# Fitting a nanobody to GDP-mannose pyrophosphatase

A protein surface that mixes acidic side chains, exposed backbone and scattered hydrophobic residues is an awkward thing to cover. Polar groups give up their water only reluctantly unless they receive a partner, while the greasy spots need a close fit. That was the problem posed by this GDP-mannose pyrophosphatase from a Planctomycetota bacterium.

Target sequence (possibly a single domain): MLGDWQEIERQNEGSFRIFDVWRVQSRSPRTGEAHEFYTLDCRDWVNVLAWTEEERLVLVRQFRHGPEEFTLEIPGGAVDPGEDLLEAGLRELREESGYVAGEAKLLGAVNPNPAIFGNSCGTVLATGCRPEGELILDAGEDIQVMTLTPAEVRQAMRAGQVNHALVFAAFLWGELEGAPSLFGF

Starting nanobody: QVQLQESGGGLEQAGDSLRLSCAASGLTSSTKIAGWFRQAPGKEREFVAYIRWRSKNAYYTNSVKGRFTISRDNAKNTVYLQMNSLKPEDTAVYYCARTRNNNVYNFAATADYWGQGTQVTVSS

Predicted structure:
Amino acid sequence: MLGDWQEIERQNEGSFRIFDVWRVQSRSPRTGEAHEFYTLDCRDWVNVLAWTEEERLVLVRQFRHGPEEFTLEIPGGAVDPGEDLLEAGLRELREESGYVAGEAKLLGAVNPNPAIFGNSCGTVLATGCRPEGELILDAGEDIQVMTLTPAEVRQAMRAGQVNHALVFAAFLWGELEGAPSLFGF
Amino acid sequence: QVQLQESGGGLEQAGDSLRLSCAASGLTSSTKIAGWFRQAPGKEREFVAYIRWRSKNAYYTNSVKGRFTISRDNAKNTVYLQMNSLKPEDTAVYYCARTRNNNVYNFAATADYWGQGTQVTVSS
Repeated sequence: MLGDWQEIERQNEGSFRIFDVWRVQSRSPRTGEAHEFYTLDCRDWVNVLAWTEEERLVLVRQFRHGPEEFTLEIPGGAVDPGEDLLEAGLRELREESGYVAGEAKLLGAVNPNPAIFGNSCGTVLATGCRPEGELILDAGEDIQVMTLTPAEVRQAMRAGQVNHALVFAAFLWGELEGAPSLFGF
Repeated sequence: QVQLQESGGGLEQAGDSLRLSCAASGLTSSTKIAGWFRQAPGKEREFVAYIRWRSKNAYYTNSVKGRFTISRDNAKNTVYLQMNSLKPEDTAVYYCARTRNNNVYNFAATADYWGQGTQVTVSS
């Protein structure tokens, strides 16, 4: 039976460009003991399942400094101030891939890593996508755009090339909420 | 029991400003997200804005961006909606809501507490 943790105090341990670090002291409802936790505050995130008119999924490949490797992902990024999730997803799709959606809707959201992050990551479905724009990359971005069929996406997942947890979550939202099927469920 | 009460609604002319308040009574220390919705006559209730309680990050529907500002005061346990450059299309009953759920997509469906609403009417 789970009880409520009681916050004793919190202290900002650092403010950085994209997140704040908090040290939180909380009392366990089970033991009564105080414990120290660290959390990150940052903007909400979004990613985009973008399907072309030819029924191919838009993916992006880029170097990620966390794992220090190239990753194959779907378009996405942080939600800008004053922007909703749908608008943010379409902006990120355009900027990172040059694709513009014919139709779009929100599918759902997940906690990216609730052990330390307090934000959410929304998933946008974009269909009828066409390559109508130029890439608009931030100075720190170098992105390769590609489109894959469902079979190619599945193979990339089996081969470990698509290995980002939030991309898997987005794929599941797609299957649950009526996006073009990647898996034939 | 937590109760939310909106105040500050009224009749305004287009271009005017209005500030809505939503005070909570009772213990709400578990609030993750607070926000505002509105419902015009004959329309479905629509999302207006939300604010994450801890970070104060704020998000808005397109039709109010740049005109409305959501904020909160932790000490007063109150959420505000500053409504500038009002338009007749802003006419609606405005409801505040809070949720203990972190999921921003399903905020309306997961809201734990709703206010009773306050009428905002904007004439041209």

Every structure and binding change described here came from computer prediction, with nothing measured at the bench. Residues are numbered sequentially along each chain, without an antibody numbering scheme. Each candidate was made from the best design so far, the baseline, and compared with it. At the outset, the nanobody could not be placed on the target with confidence.

## Y59N

Replacing the nanobody's Y59 in CDR2 with asparagine lowered computed binding. The mutation traded an aromatic ring for a small amide, but neither version had a reliable placement, so contacts could not explain the drop.

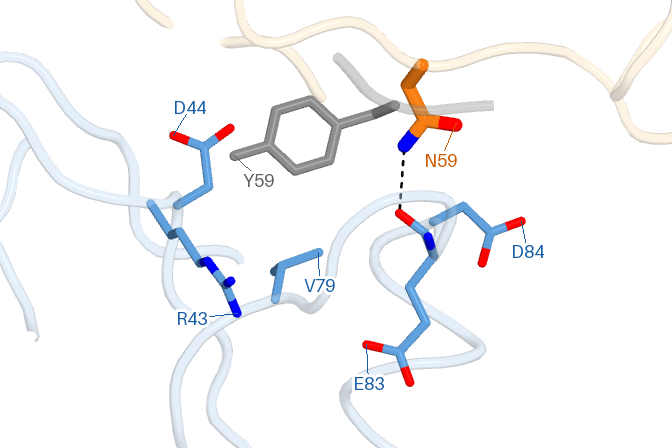
Y59N near target R43, D44, E83 and D84, with the old side chain in gray, the new one in orange and target residues in blue. Here and below, any dashes link polar atoms that lie close in one sampled model; the discussion ignores those that don't recur across predictions.

## S55Y and Y105F

The candidate with S55Y in CDR2 and Y105F in CDR3 ranked lower than the baseline. One mutation added a ring and the other removed a hydroxyl. The binding mode remained uncertain, and their effects could not be separated.

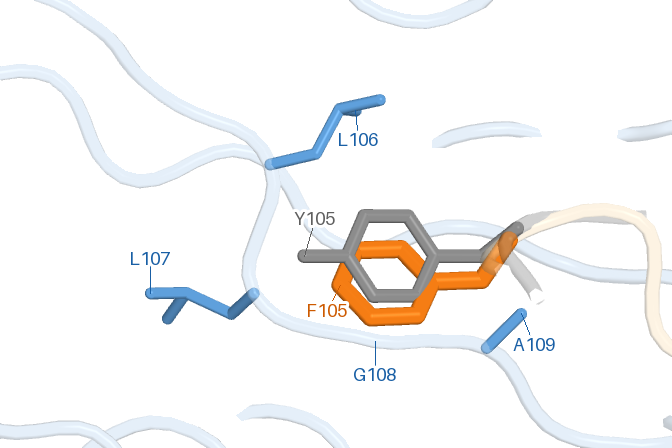
Y105F with target L106, L107, G108 and A109.

## Y59R and N102Y

Pairing Y59R in CDR2 with N102Y in CDR3 came out behind in the prediction. Arginine might seem a natural choice for an acidic surface, but no dependable arrangement emerged to show it finding a partner.

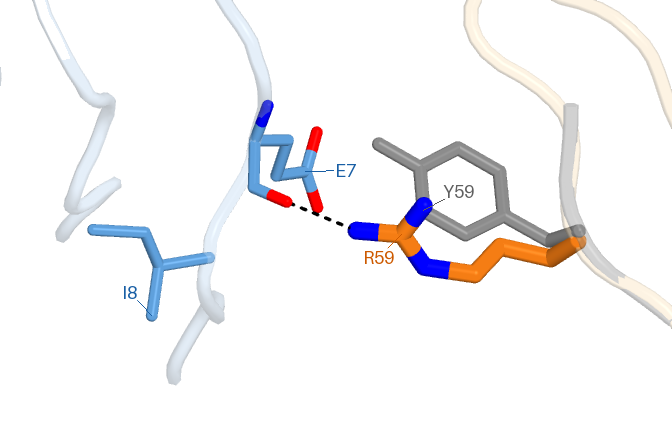
Y59R near target E7 and I8, with the old binder laid onto the new pose.

## R54G and N57A

With R54G and N57A, the modelled interaction got weaker. These mutations stripped a charge and an amide from CDR2. The complex was still too uncertain to interpret, and the starting sequence remained the baseline.

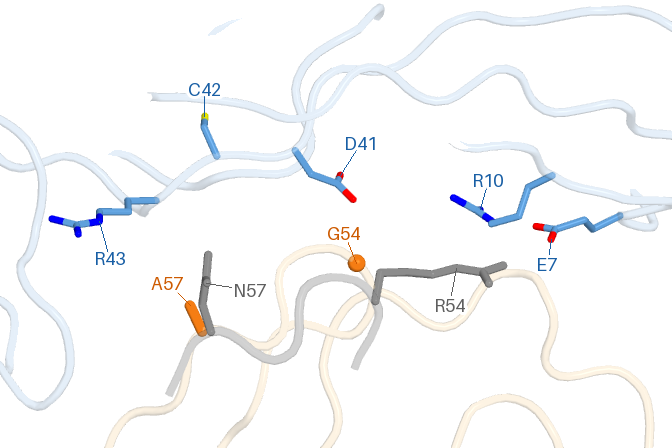
R54G and N57A with target E7, R10, D41, C42 and R43.

## Y59N, V104P and Y105F

Computed binding went up when Y59N, V104P and Y105F were combined, and all three were carried forward. A defined interface now appeared. The nanobody's F105 nestled against target D44, L85, A109, S120 and G122, a largely uncharged patch plausibly suited to a plain ring. In CDR2, N59 rested against target G82 and hydrogen-bonded to the backbone of E83.

The nanobody's P104 only grazed target D44 and S120, though proline may have helped by stiffening CDR3. Y59N and Y105F had each appeared in a lower-ranked candidate, but V104P was never tested alone, so the gain belonged to the combination.

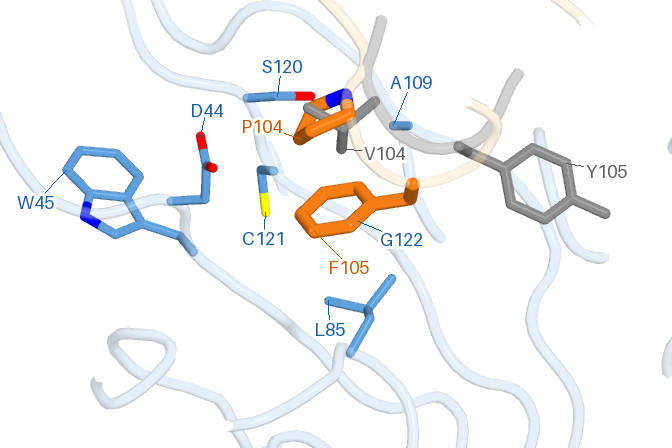
Y105F and V104P with target D44, L85, A109, S120 and G122.

## N102T

The single CDR3 mutation N102T sent computed binding sharply down. In the baseline, the nanobody's N102 hydrogen-bonded to target N111 and to the backbone of G118 and N119. With threonine, the complex lost its defined arrangement. Threonine is polar too, but its shorter, branched side chain probably could not reproduce the reach and bonding pattern of an amide.

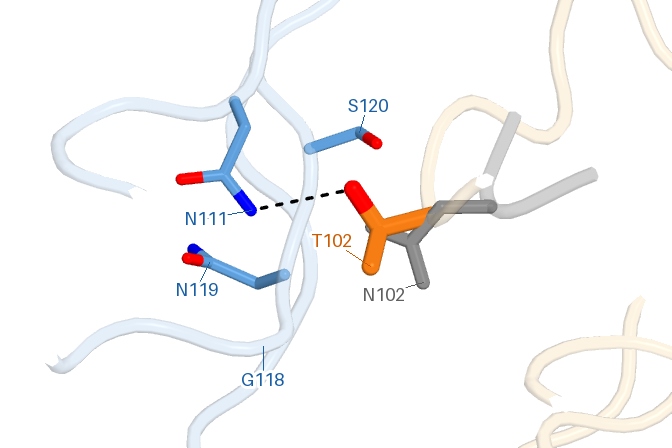
N102T with target N111, G118, N119 and S120.

## R52Y and R54E

R52Y and R54E together ranked far lower. The nanobody's R52 had formed a salt bridge with target D44 and a hydrogen bond to the G118 backbone. Its R54 had bridged to target E7 while lying against the like-charged R10.

After the swap, no trustworthy placement remained. Glutamate might have suited R10, but it would also have faced E7, and tyrosine offered no charge to D44. Either change could have been costly.

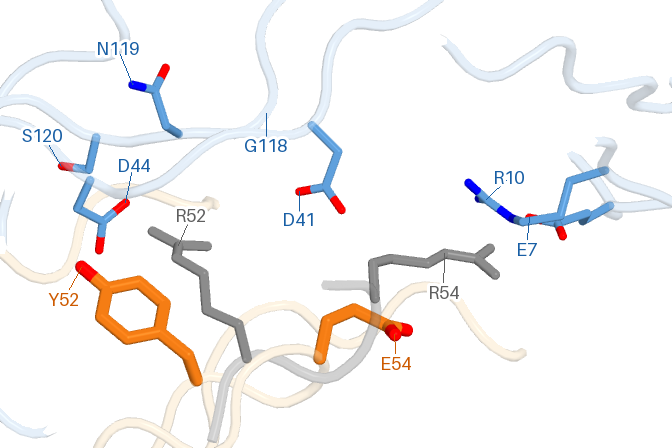
R52Y and R54E with target E7, R10, D44 and G118.

## Y50R, R52G and A58L

The modelled interaction weakened with Y50R, R52G and A58L, all in CDR2. The nanobody's Y50 and A58 had only brushed target D44 and G82, respectively, so R52 had the most contacts to lose. The binding mode became uncertain, suggesting that an arginine at position 50 was no ready substitute, although the bulkier leucine could also have interfered.

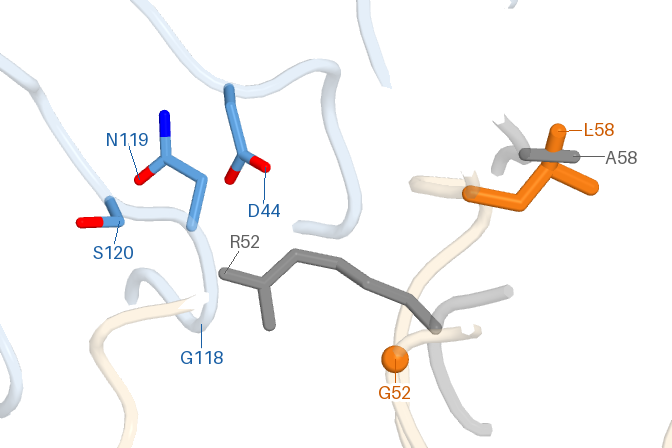
R52G and A58L with target D44, G118, N119 and S120.

## R52Y, N59Y and F105Y

Introducing tyrosines through R52Y, N59Y and F105Y left the candidate behind in the prediction. This removed the arginine paired with target D44, replaced the amide bonded to the E83 backbone and added a hydroxyl to the ring beside L85. The nanobody no longer settled convincingly, and no single mutation could be blamed.

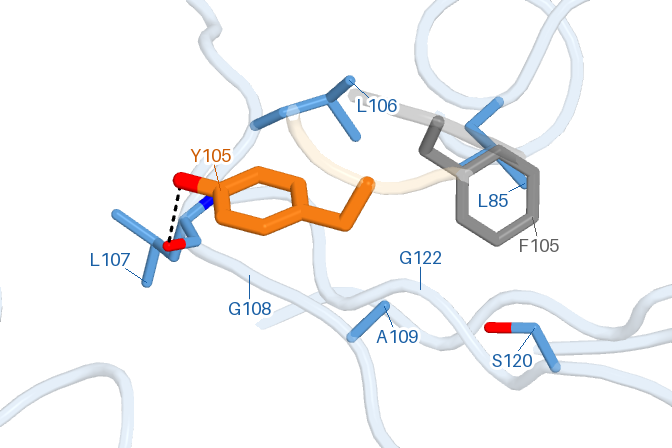
F105Y with target L85, L106, A109, S120 and G122.

## N59A and N106E

N59A in CDR2 and N106E in CDR3 ranked higher and became part of the baseline. Alanine gave up the hydrogen bond to target E83 but stayed against G82, and the backbones of nanobody A58 and Y60 now hydrogen-bonded to the G82 backbone. A smaller side chain may have let the main chains approach more closely.

The nanobody's N106 had made no lasting contact, whereas E106 lightly touched target L106 and G108. Its share of the gain was unclear.

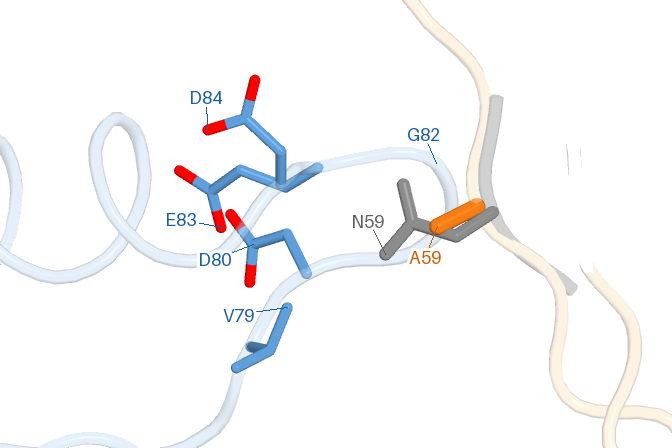
N59A with target V79, D80, G82, E83 and D84.

## R52K and A59Y

Computed binding fell steeply with R52K and A59Y, and the placement became unreliable. Lysine kept the positive charge but lacked the broad guanidinium group with which R52 had engaged both target D44 and the G118 backbone. Tyrosine may also have crowded target G82, where alanine had fitted closely.

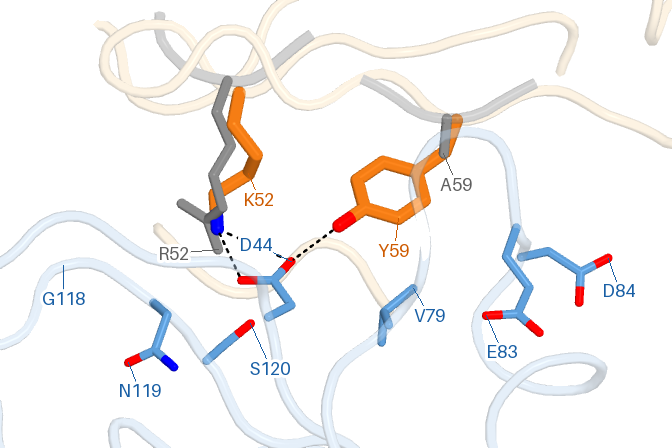
R52K and A59Y with target D44, E83, D84 and G118.

## R54K and S55P

The R54K and S55P candidate came out far behind in the prediction. The nanobody's R54 had paired with target E7 and its S55 had rested against D41, but the new complex was too uncertain to trace either contact. Lysine may have fitted less well, or proline, which restricts the backbone and removes its hydrogen-bond donor, may have distorted CDR2.

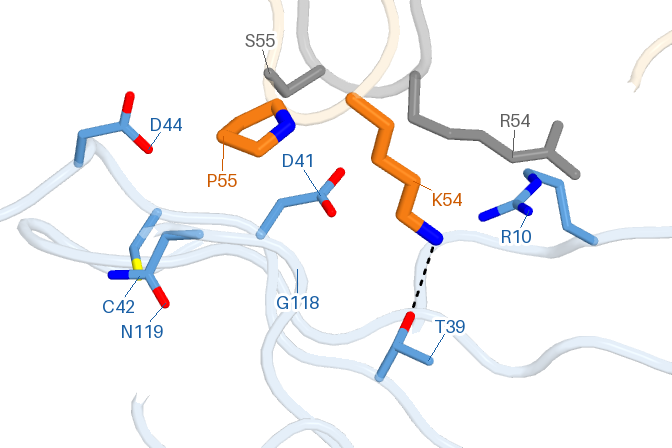
R54K and S55P with target R10, T39, D41, C42 and D44.

## R54W and N103Q

R54W in CDR2 with N103Q in CDR3 weakened the modelled interaction. Tryptophan still lay against target R10 and removed the like-charge pairing, but it gave up the salt bridge to E7. The nanobody's Q103 skimmed target A109, where N103 had skimmed both A109 and S120.

Elsewhere, nanobody R52 pressed closer to target D44, but Y60 lost its backbone bond to target G82, and F105 lost its packing against target D44 and L85. The cost seemed to extend well beyond the mutated positions.

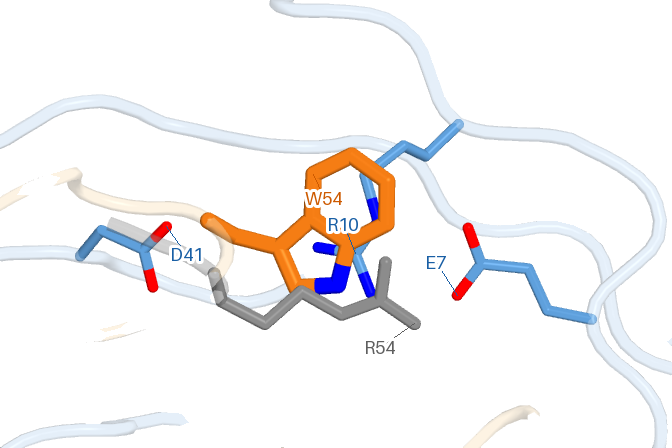
R54W with target E7, R10 and D41.

## K56D and A58I

The CDR2 pair K56D and A58I came out ahead in the prediction and was kept. Their own contacts did not explain why: position 56 had no steady partner before or after, and I58 simply retained the backbone bond to target G82. The neighbouring nanobody residue N57, however, now leaned against target R43 and hydrogen-bonded to the D44 backbone, hinting at an indirect effect on loop shape.

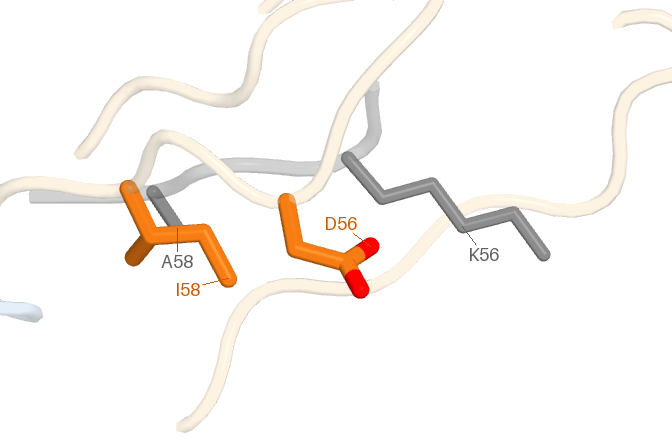
A58I and K56D, with no target residue close enough to be drawn.

## R54Q and A59V

With R54Q and A59V, the candidate ranked lower. Neutral glutamine only brushed target E7, R10 and D41, forfeiting the salt bridge. Valine touched target G82 and E83 lightly, as alanine did in this baseline. The nanobody also lost the hydrogen bonds from N57 to the target's D44 backbone and from Y60 to its G82 backbone. The missing charge, the branched valine or both may have shifted CDR2.

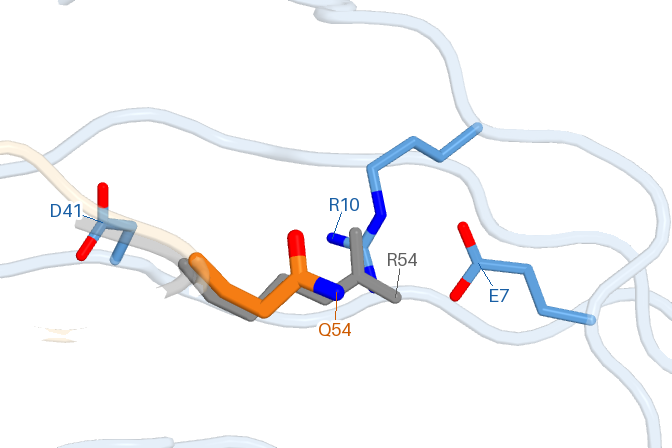
R54Q with target E7, R10 and D41.

## S55Y

On its own, S55Y strengthened the modelled interaction and joined the baseline. Serine had by now only grazed target D41, while tyrosine lay across D41, C42 and R43. The nanobody's N57 also switched its hydrogen bond from the backbone of target D44 to the side chain.

The broad ring probably covered surface that serine could not reach. This mutation had ranked lower alongside Y105F in the starting sequence, so its value may have depended on the interface established since.

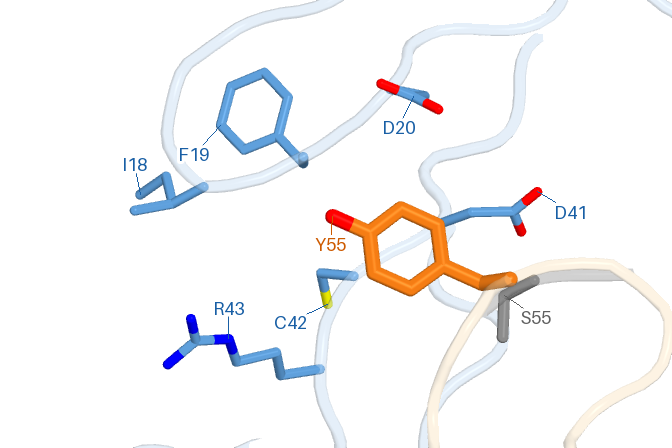
S55Y with target I18, F19, D20, D41, C42 and R43.

## F105Y

Restoring the hydroxyl with F105Y alone brought computed binding down, so phenylalanine stayed. The nanobody's F105 had contacted target D44, L85, L106, A109, S120 and G122. Tyrosine instead sat against target L106 and G108 and hydrogen-bonded to the L106 backbone.

Nanobody R52 gained packing against target D44, but N57 reverted to that residue's backbone, and nanobody E106 lost its packing against target L106. The hydroxyl apparently drew the ring out of a snug seat, at a cost its hydrogen bond did not repay.

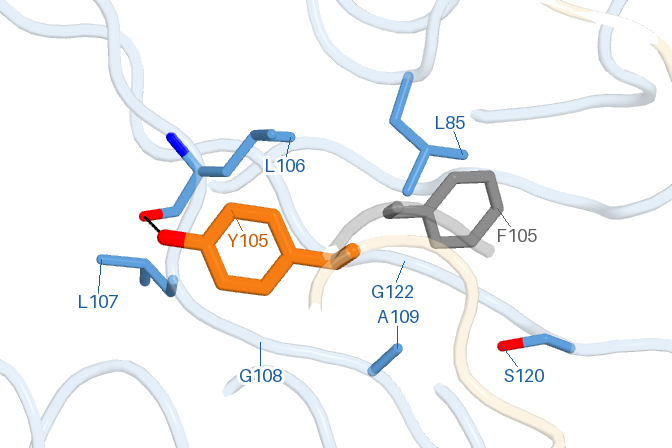
F105Y with target L85, L106, G108, A109, S120 and G122.

## What this target wants

The best design carried S55Y, K56D, A58I, Y59A, V104P, Y105F and N106E. It ranked far above the start in predicted binding, with a moderately confident interface.

Final nanobody: QVQLQESGGGLEQAGDSLRLSCAASGLTSSTKIAGWFRQAPGKEREFVAYIRWRYDNIAYTNSVKGRFTISRDNAKNTVYLQMNSLKPEDTAVYYCARTRNNNPFEFAATADYWGQGTQVTVSS

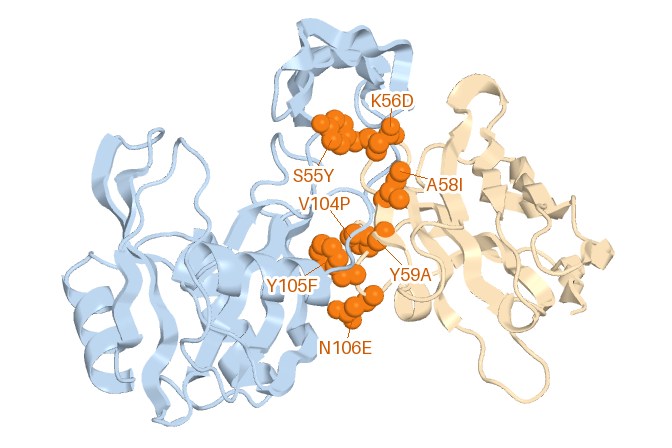
The whole final complex, with the target in pale blue, the binder in pale orange and side chains that differ from the start as orange spheres.

Single mutations gave the clearest evidence. The predictions favored phenylalanine at nanobody position 105 for the patch around target L85, A109 and G122, asparagine at 102 for target N111 and the G118–N119 backbone, and tyrosine at 55 across target D41 to R43.

They also favored arginines at nanobody positions 52 and 54, facing target D44 and E7. Every candidate replacing either ranked lower, though always with other mutations present. Nanobody N57 supplied an amide for target D44 and the C42 backbone, while I58 and Y60 bonded to target G82 through their main chains, with a small alanine between them. Nanobody K65 added a salt bridge to target E87, and N103 and E106 rested against target A109 and L106, respectively.

The predictions argued against a hydroxyl on the ring at 105 or threonine at 102 and, less directly, against bulk at 59, proline at 55 or giving up either arginine, even for lysine.